A proline in a surface loop marks the binding site on this bacterial cupin type-2 domain-containing protein, with a leucine and an isoleucine on nearby strands. Facing them is a helical minibinder of 63 residues. All structures here are computed, so every effect on binding is a prediction rather than a measurement.

The target sequence: MKRFSDKYIIANKLEWEELGGGVSRKFLGYDNQIMMVSVKFEKGALGSPHQHFHTQATYCVSGKFEFEIDGVKQIVEAGDGVYIEPNLLHSAICLEEGQLIDTFSPVREDFLTGDGPSYFGDKD

The starting binder, our first reference: ATPEQRVRFFRRQIAAILEAIEALKEEDISPKYAEAHLAAYRQNLPAAERRLAAYKRRNGLPQ

Predicted structure:
């Protein structure tokens, strides 16, 4: 299946997709090989623990987060990067309201098929 | 996801959220979002556990 976004994604023309729990997202570009997502967190919101086969690199645009990757915690602030190799368990706690840019390779198909995060009763 | 994977997933989420609540409280940050997540997983865990038990019975697996 082809999974392609538009070539230009003008973020301020998109609406935030509310995921619940103080977390919202916008898709900023993708195809089968790569995906970039903007994720907005309210203070106290969680990036719930999970793992995926996709390689992830995350850039912190603003705010302050406590990431935990494979049991190791680190404070992440504006300008910092995070590398998460495939299948490592990771989570984040939002300590100051902020925004992350998540990139994945390959594409997170689950985000596109309607299997995206739900506050309750999430699918694997 | 298998019934075992679903139960392990819910239990892992609950444990992690409890730790997050403590961290947020230490920072004097409202745990309201974390508490809502916790409640949802706790509400749904017994059904997942019943499904796993039923699966094990159907397949002759130890409880």

## Round 1: His37

His37, on the binder's second helix, rests against the target's Tyr119. What happens when we mutate histidine 37 to valine?

Predicted affinity falls. Valine still reaches Tyr119, but binder Ala34 loses the target's Leu46, suggesting that the branched side chain disturbs how this helix sits.

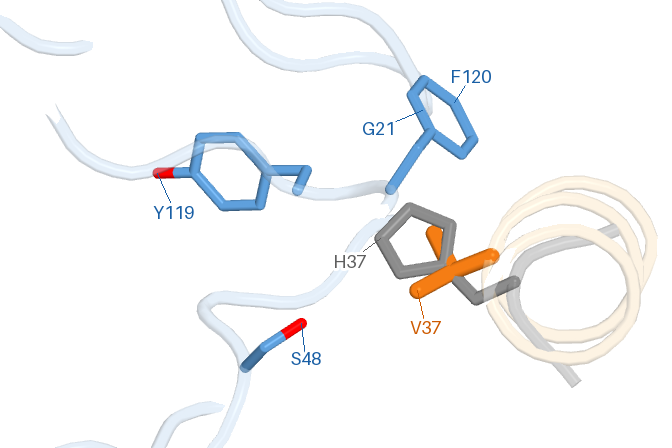
Histidine 37 (gray) to valine (orange), with target Gly21, Ser48, Tyr119 and Phe120 in blue. Each close-up shows one of several predicted models, with close polar atoms joined by dashes; a bond that most other predictions lack is treated as absent in the text.

## Round 2: Leu24

On the binder's first helix, Leu24 meets target Gly44 and Ile93. How does leucine 24 to asparagine fare?

It is predicted to impair binding severely, and the binder can no longer be placed reliably. A polar amide is probably a poor partner for this nonpolar patch.

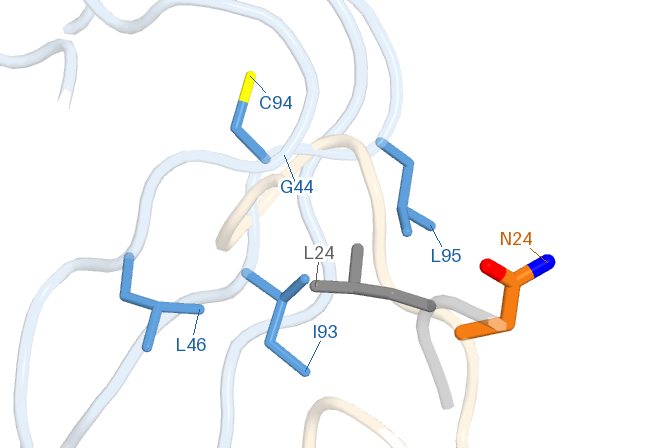
Leucine 24 to asparagine, overlaid on the reference pose, near target Gly44, Leu46 and Ile93.

## Round 3: Ala1

The binder's first residue has no lasting contact with the target. Does alanine 1 to glycine matter?

Predicted affinity is essentially unchanged. Glycine makes no stable contact either, so the methyl group seems to contribute little. We keep alanine.

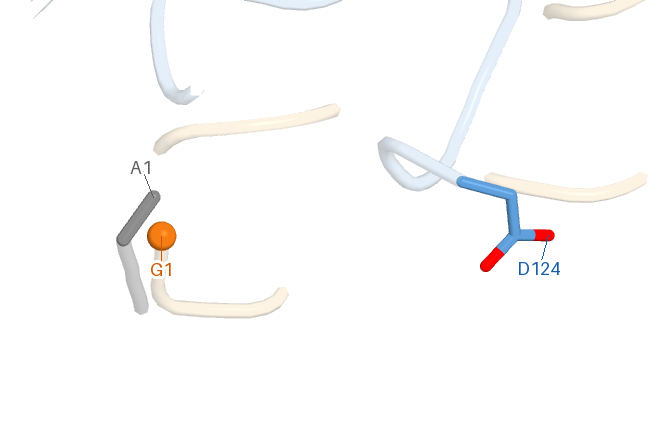
Alanine 1 to glycine, with target Asp124.

## Round 4: Gln5

Binder Gln5, in the first helix, has no regular partner on the target. What follows from shortening glutamine 5 to asparagine?

Expected affinity holds level, and the reference stands. The shorter amide also finds no partner, which likely explains the indifference.

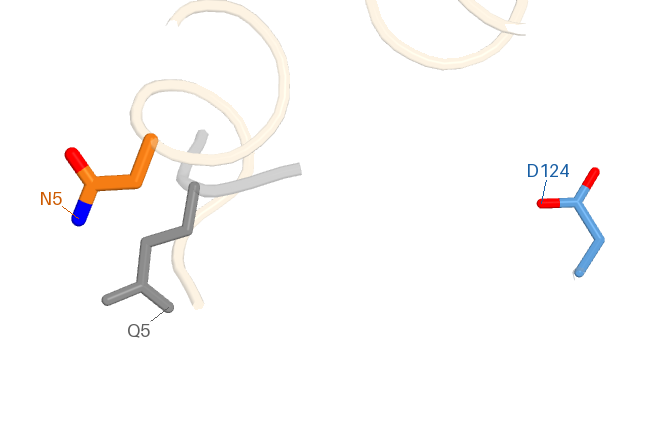
Glutamine 5 to asparagine, with target Asp124.

## Round 5: Tyr33

Tyr33, on the binder's second helix, lies across target Gly21, Gly22, Glu42, Gly44 and Ala45, and hydrogen bonds to Glu42. What would you expect from tyrosine 33 to glutamine?

Predicted affinity falls steeply, with no dependable bound arrangement. Glycines leave backbone exposed for a flat ring to cover, and a flexible amide presumably cannot do that job.

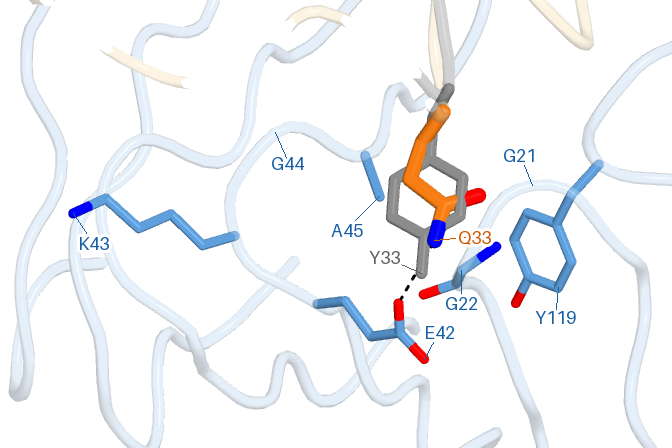
Tyrosine 33 to glutamine, among target Gly21, Gly22, Glu42, Gly44 and Ala45.

## Round 6: Arg12

Binder Arg12, on the first helix, only grazes target Gln51 and Leu89. What does arginine 12 to lysine do?

Predicted binding stays about the same. Lysine keeps the positive charge and brushes Gln51, apparently trading one marginal contact for another. Arginine stays.

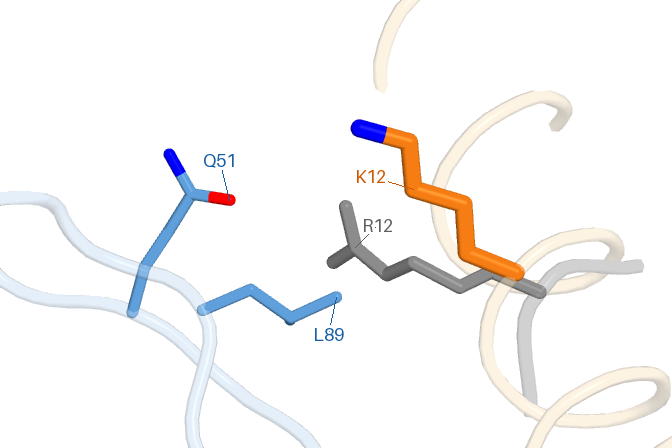
Arginine 12 to lysine, beside target Gln51 and Leu89.

## Round 7: Ala23

Further along that helix, Ala23 lightly touches the target's Ile93. Where does alanine 23 to asparagine take us?

It is expected to reduce affinity greatly. With no trustworthy pose to inspect, we can only infer that the amide's shape or need for hydrogen bonds fits badly beside Ile93.

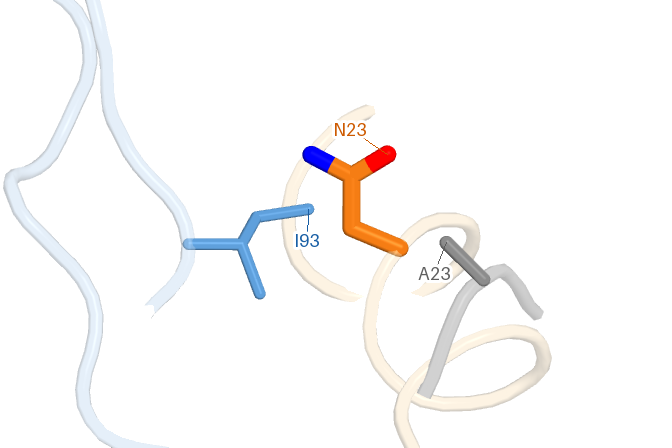
Alanine 23 to asparagine, overlaid on the reference pose, beside target Ile93.

## Round 8: Ala40

Ala40, on the binder's second helix, makes no consistent contact with the target. What comes of lengthening alanine 40 to methionine?

Predicted affinity hardly moves, so alanine remains. Methionine does reach the target's Phe120, but the cost of ordering a flexible side chain may cancel the gain.

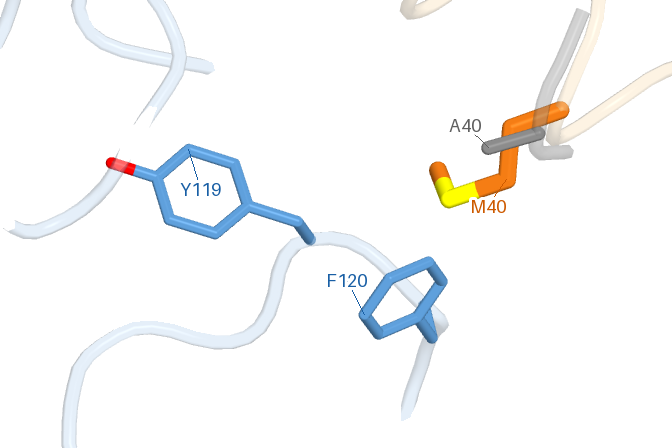
Alanine 40 to methionine, with target Tyr119 and Phe120.

## Round 9: Ala20

Binder Ala20, in the first helix, sits against target Leu46 and Ile93. How does the interface respond to alanine 20 to tyrosine?

The mutation is predicted to impair binding. Tyrosine keeps both partners, adds target Pro49 and hydrogen bonds to target Ser91, while binder His37 gains contact with Leu46 and a hydrogen bond to target Tyr119. Yet binder Ala16 leaves Pro49. Perhaps the ring props the helix away, since the added contacts alone would suggest a gain.

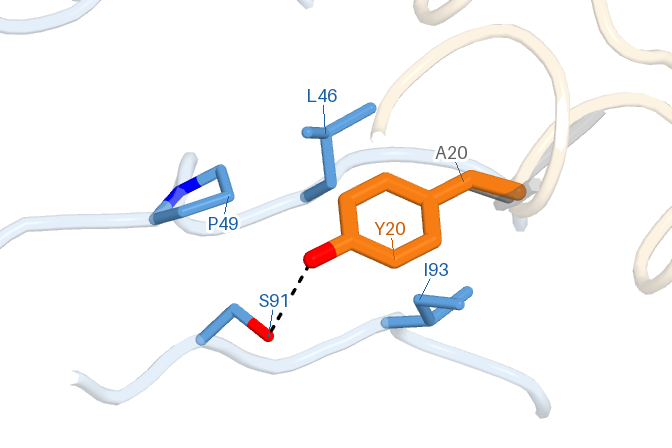
Alanine 20 to tyrosine, among target Leu46, Pro49, Ser91 and Ile93.

## Round 10: Ala16

A helical turn earlier, binder Ala16 touches the target's Pro49. What about alanine 16 to isoleucine?

Predicted affinity rises, and this becomes the reference. Isoleucine spans target Pro49 and Leu89, plausibly burying nonpolar surface that alanine leaves open. Binder Gln13 and Ile17 also settle against Pro49, and binder Arg12 hydrogen bonds to target Gln51, although binder Ala20 loses target Leu46.

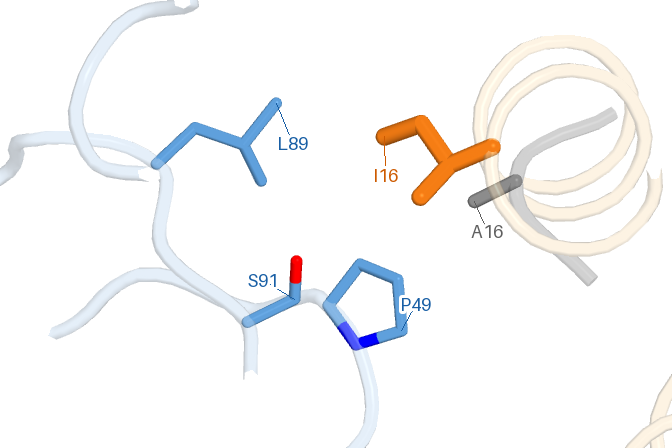
Alanine 16 to isoleucine, with target Pro49, Leu89 and Ser91.

## Round 11: Tyr33

Binder Tyr33 still covers the target's glycine-rich patch and bonds to its Glu42. What is the effect of tyrosine 33 to serine?

It is expected to reduce affinity. Serine touches only target Gly21, hydrogen bonding to its backbone, and binder Ile17 picks up target Leu46. Neither seems to replace the ring's broad coverage.

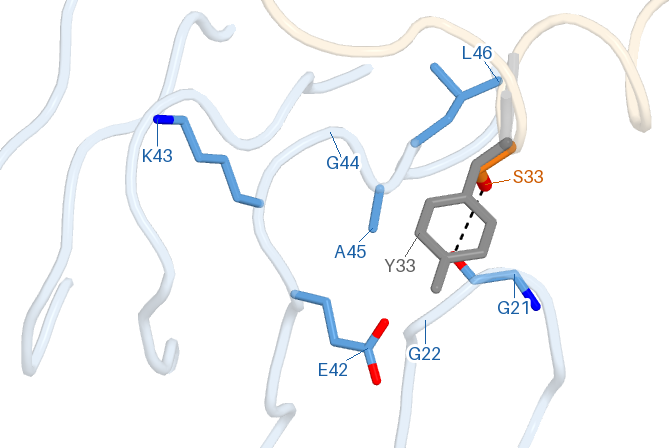
Tyrosine 33 to serine, among target Gly21, Gly22, Glu42, Gly44 and Ala45.

## Round 12: Ala23

In this reference, binder Ala23 skims target Glu66 and Ile93. How does alanine 23 to threonine compare?

It is predicted to improve binding, and we carry it forward with Ile16. Threonine makes steady contact with Ile93. Its compact branch offers a methyl group that asparagine lacks, which may explain their opposite outcomes.

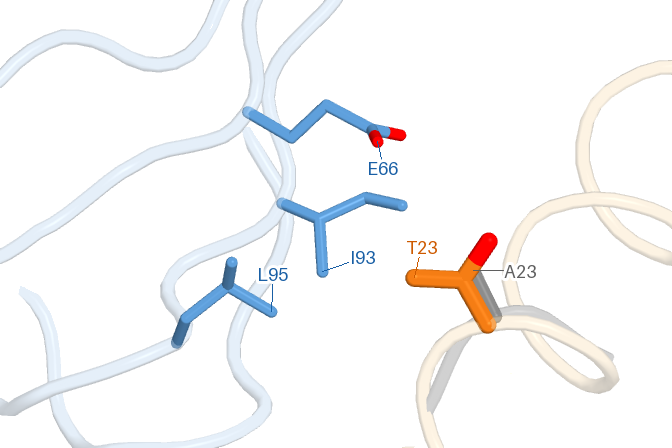
Alanine 23 to threonine, near target Glu66, Ile93 and Leu95.

## Round 13: Ala34

Ala34, on the binder's second helix, lies against target Leu46. Which way does alanine 34 to leucine move things?

Predicted affinity falls sharply. Leucine still meets Leu46, and binder Leu24 gains target Gly44, but binder Ala20 and Thr23 lose target Ile93, and binder Tyr33 loses Gly44. The extra bulk probably pries neighboring contacts apart.

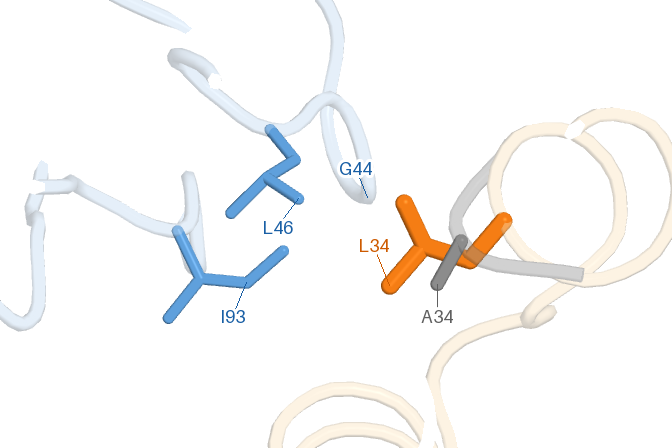
Alanine 34 to leucine, with target Gly44, Leu46 and Ile93.

## Round 14: Arg12

Binder Arg12 now hydrogen bonds to target Gln51 and leans on target Leu89. What if we change arginine 12 to phenylalanine?

This is predicted to impair binding. The ring keeps Leu89 but cannot bond to Gln51, a possible cause. Contacts also shift elsewhere: binder Arg6 bonds to the backbone of target Lys123, and target Leu46 gains binder Ala20 while losing binder His37.

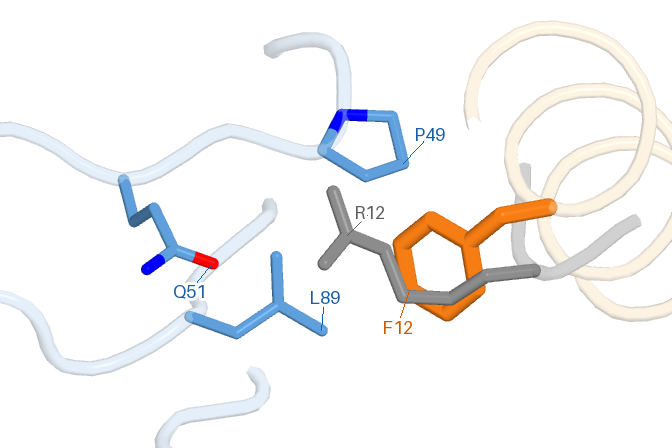
Arginine 12 to phenylalanine, near target Pro49, Gln51 and Leu89.

## Round 15: Leu24

Binder Leu24 presses on the target's Ile93. How does leucine 24 to methionine, another hydrophobic residue, turn out?

Predicted affinity falls. Methionine touches target Gly44 as well as Ile93, but binder Ala34 parts from target Leu46. Taken with the asparagine result, this suggests that leucine's shape matters along with its nonpolar character.

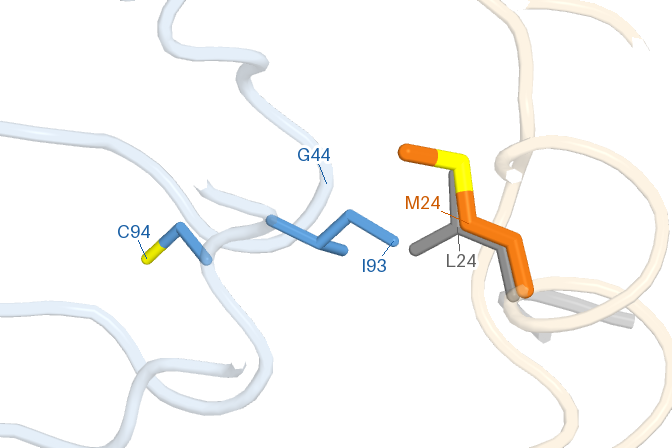
Leucine 24 to methionine, beside target Gly44, Ile93 and Cys94.

## Round 16: Ala34

Return to binder Ala34, whose methyl group meets target Leu46. What do you make of alanine 34 to valine?

It is expected to reduce affinity by a wide margin. The binder shifts, valine holds no stable contact, and binder Ala20 and Thr23 come off target Ile93. As with leucine, there appears to be too little room.

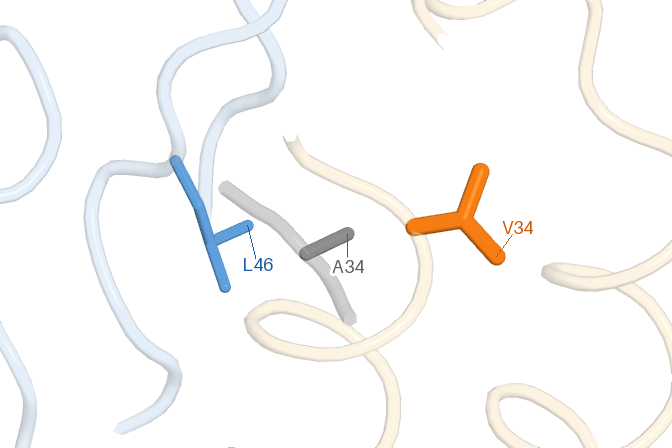
Alanine 34 to valine, with target Leu46.

## Round 17: Gln13

Gln13, on the binder's first helix, rests on target Pro49 and hydrogen bonds to its backbone. What results from glutamine 13 to glycine?

The mutation is expected to enhance affinity, and it joins the reference. Glycine scarcely reaches Pro49, and binder Arg12 loses its bond to target Gln51, but binder Phe9 gains target Pro49, His50 and Gln51. Removing the side chain may let that ring move in, outweighing the lost bonds and glycine's usual cost in a helix.

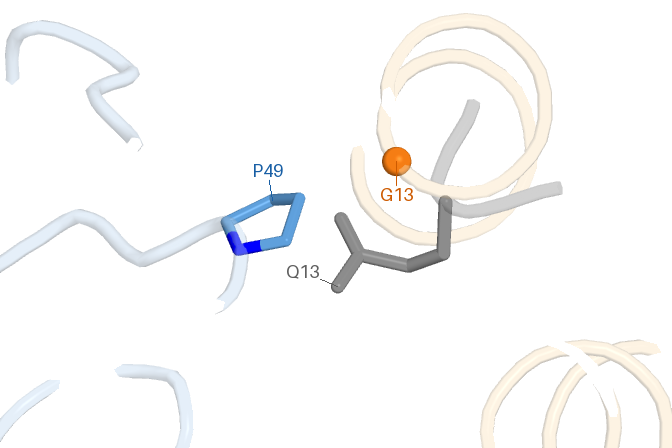
Glutamine 13 to glycine, beside target Pro49.

## Round 18: Phe9

Binder Phe9 now contacts target Pro49, His50, Gln51, Leu89, Tyr119 and Phe120. What does phenylalanine 9 to isoleucine bring?

Predicted affinity is about level, and phenylalanine stays. Isoleucine retains only Gln51, binder Ala1 and Arg6 lose Phe120, and binder Phe10 loses Tyr119. The contacts do not explain why this costs so little.

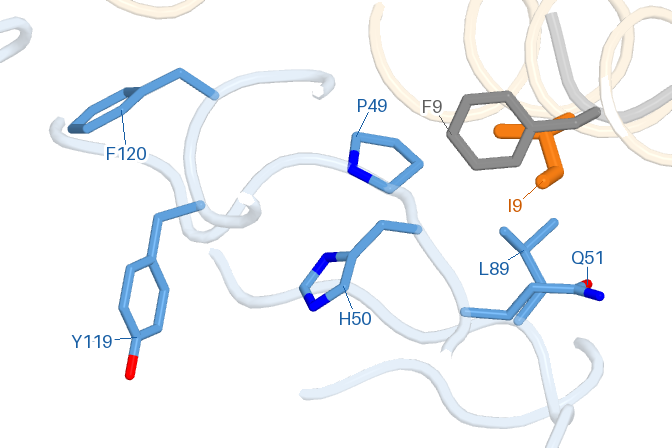
Phenylalanine 9 to isoleucine, among target Pro49, His50, Gln51, Leu89, Tyr119 and Phe120.

## What this target wants

The best design combines alanine 16 to isoleucine, alanine 23 to threonine and glutamine 13 to glycine. It is predicted to bind far better than the start, with a confidently modeled interface.

Its sequence: ATPEQRVRFFRRGIAIILEAIETLKEEDISPKYAEAHLAAYRQNLPAAERRLAAYKRRNGLPQ

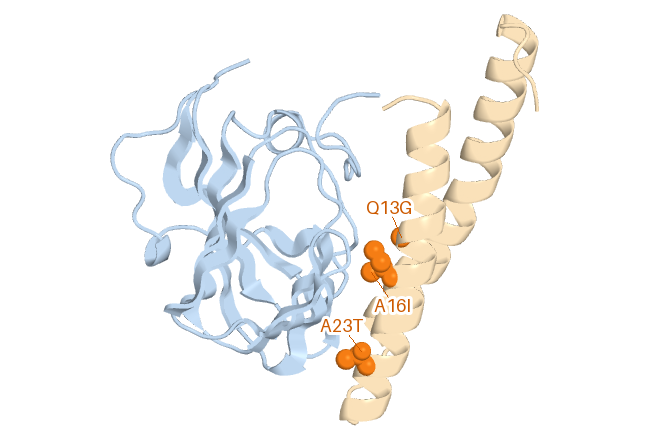
The final complex, with the target pale blue, the binder pale orange and side chains that differ from the start as orange spheres.

On the binder's first helix, the predictions favor isoleucine at 16 against target Pro49 and Leu89, with glycine at 13 apparently leaving room nearby. Around target Ile93, they favor a small alanine at 20, a compact threonine at 23 and a nonpolar leucine at 24. Arginine is preferred to phenylalanine at 12, and in the final model it forms a salt bridge with target Asp70.

On the second helix, they favor a tyrosine ring at 33 over the target's glycines and Glu42, alanine at 34 against target Leu46, and histidine over valine at 37. The mutations tried at binder positions 1, 5, 9 and 40 make little predicted difference.

The predictions argue most strongly against asparagine at 23 or 24, giving up the ring at 33, and extra bulk at 34. They also disfavor a large ring at 20, even though it adds contacts.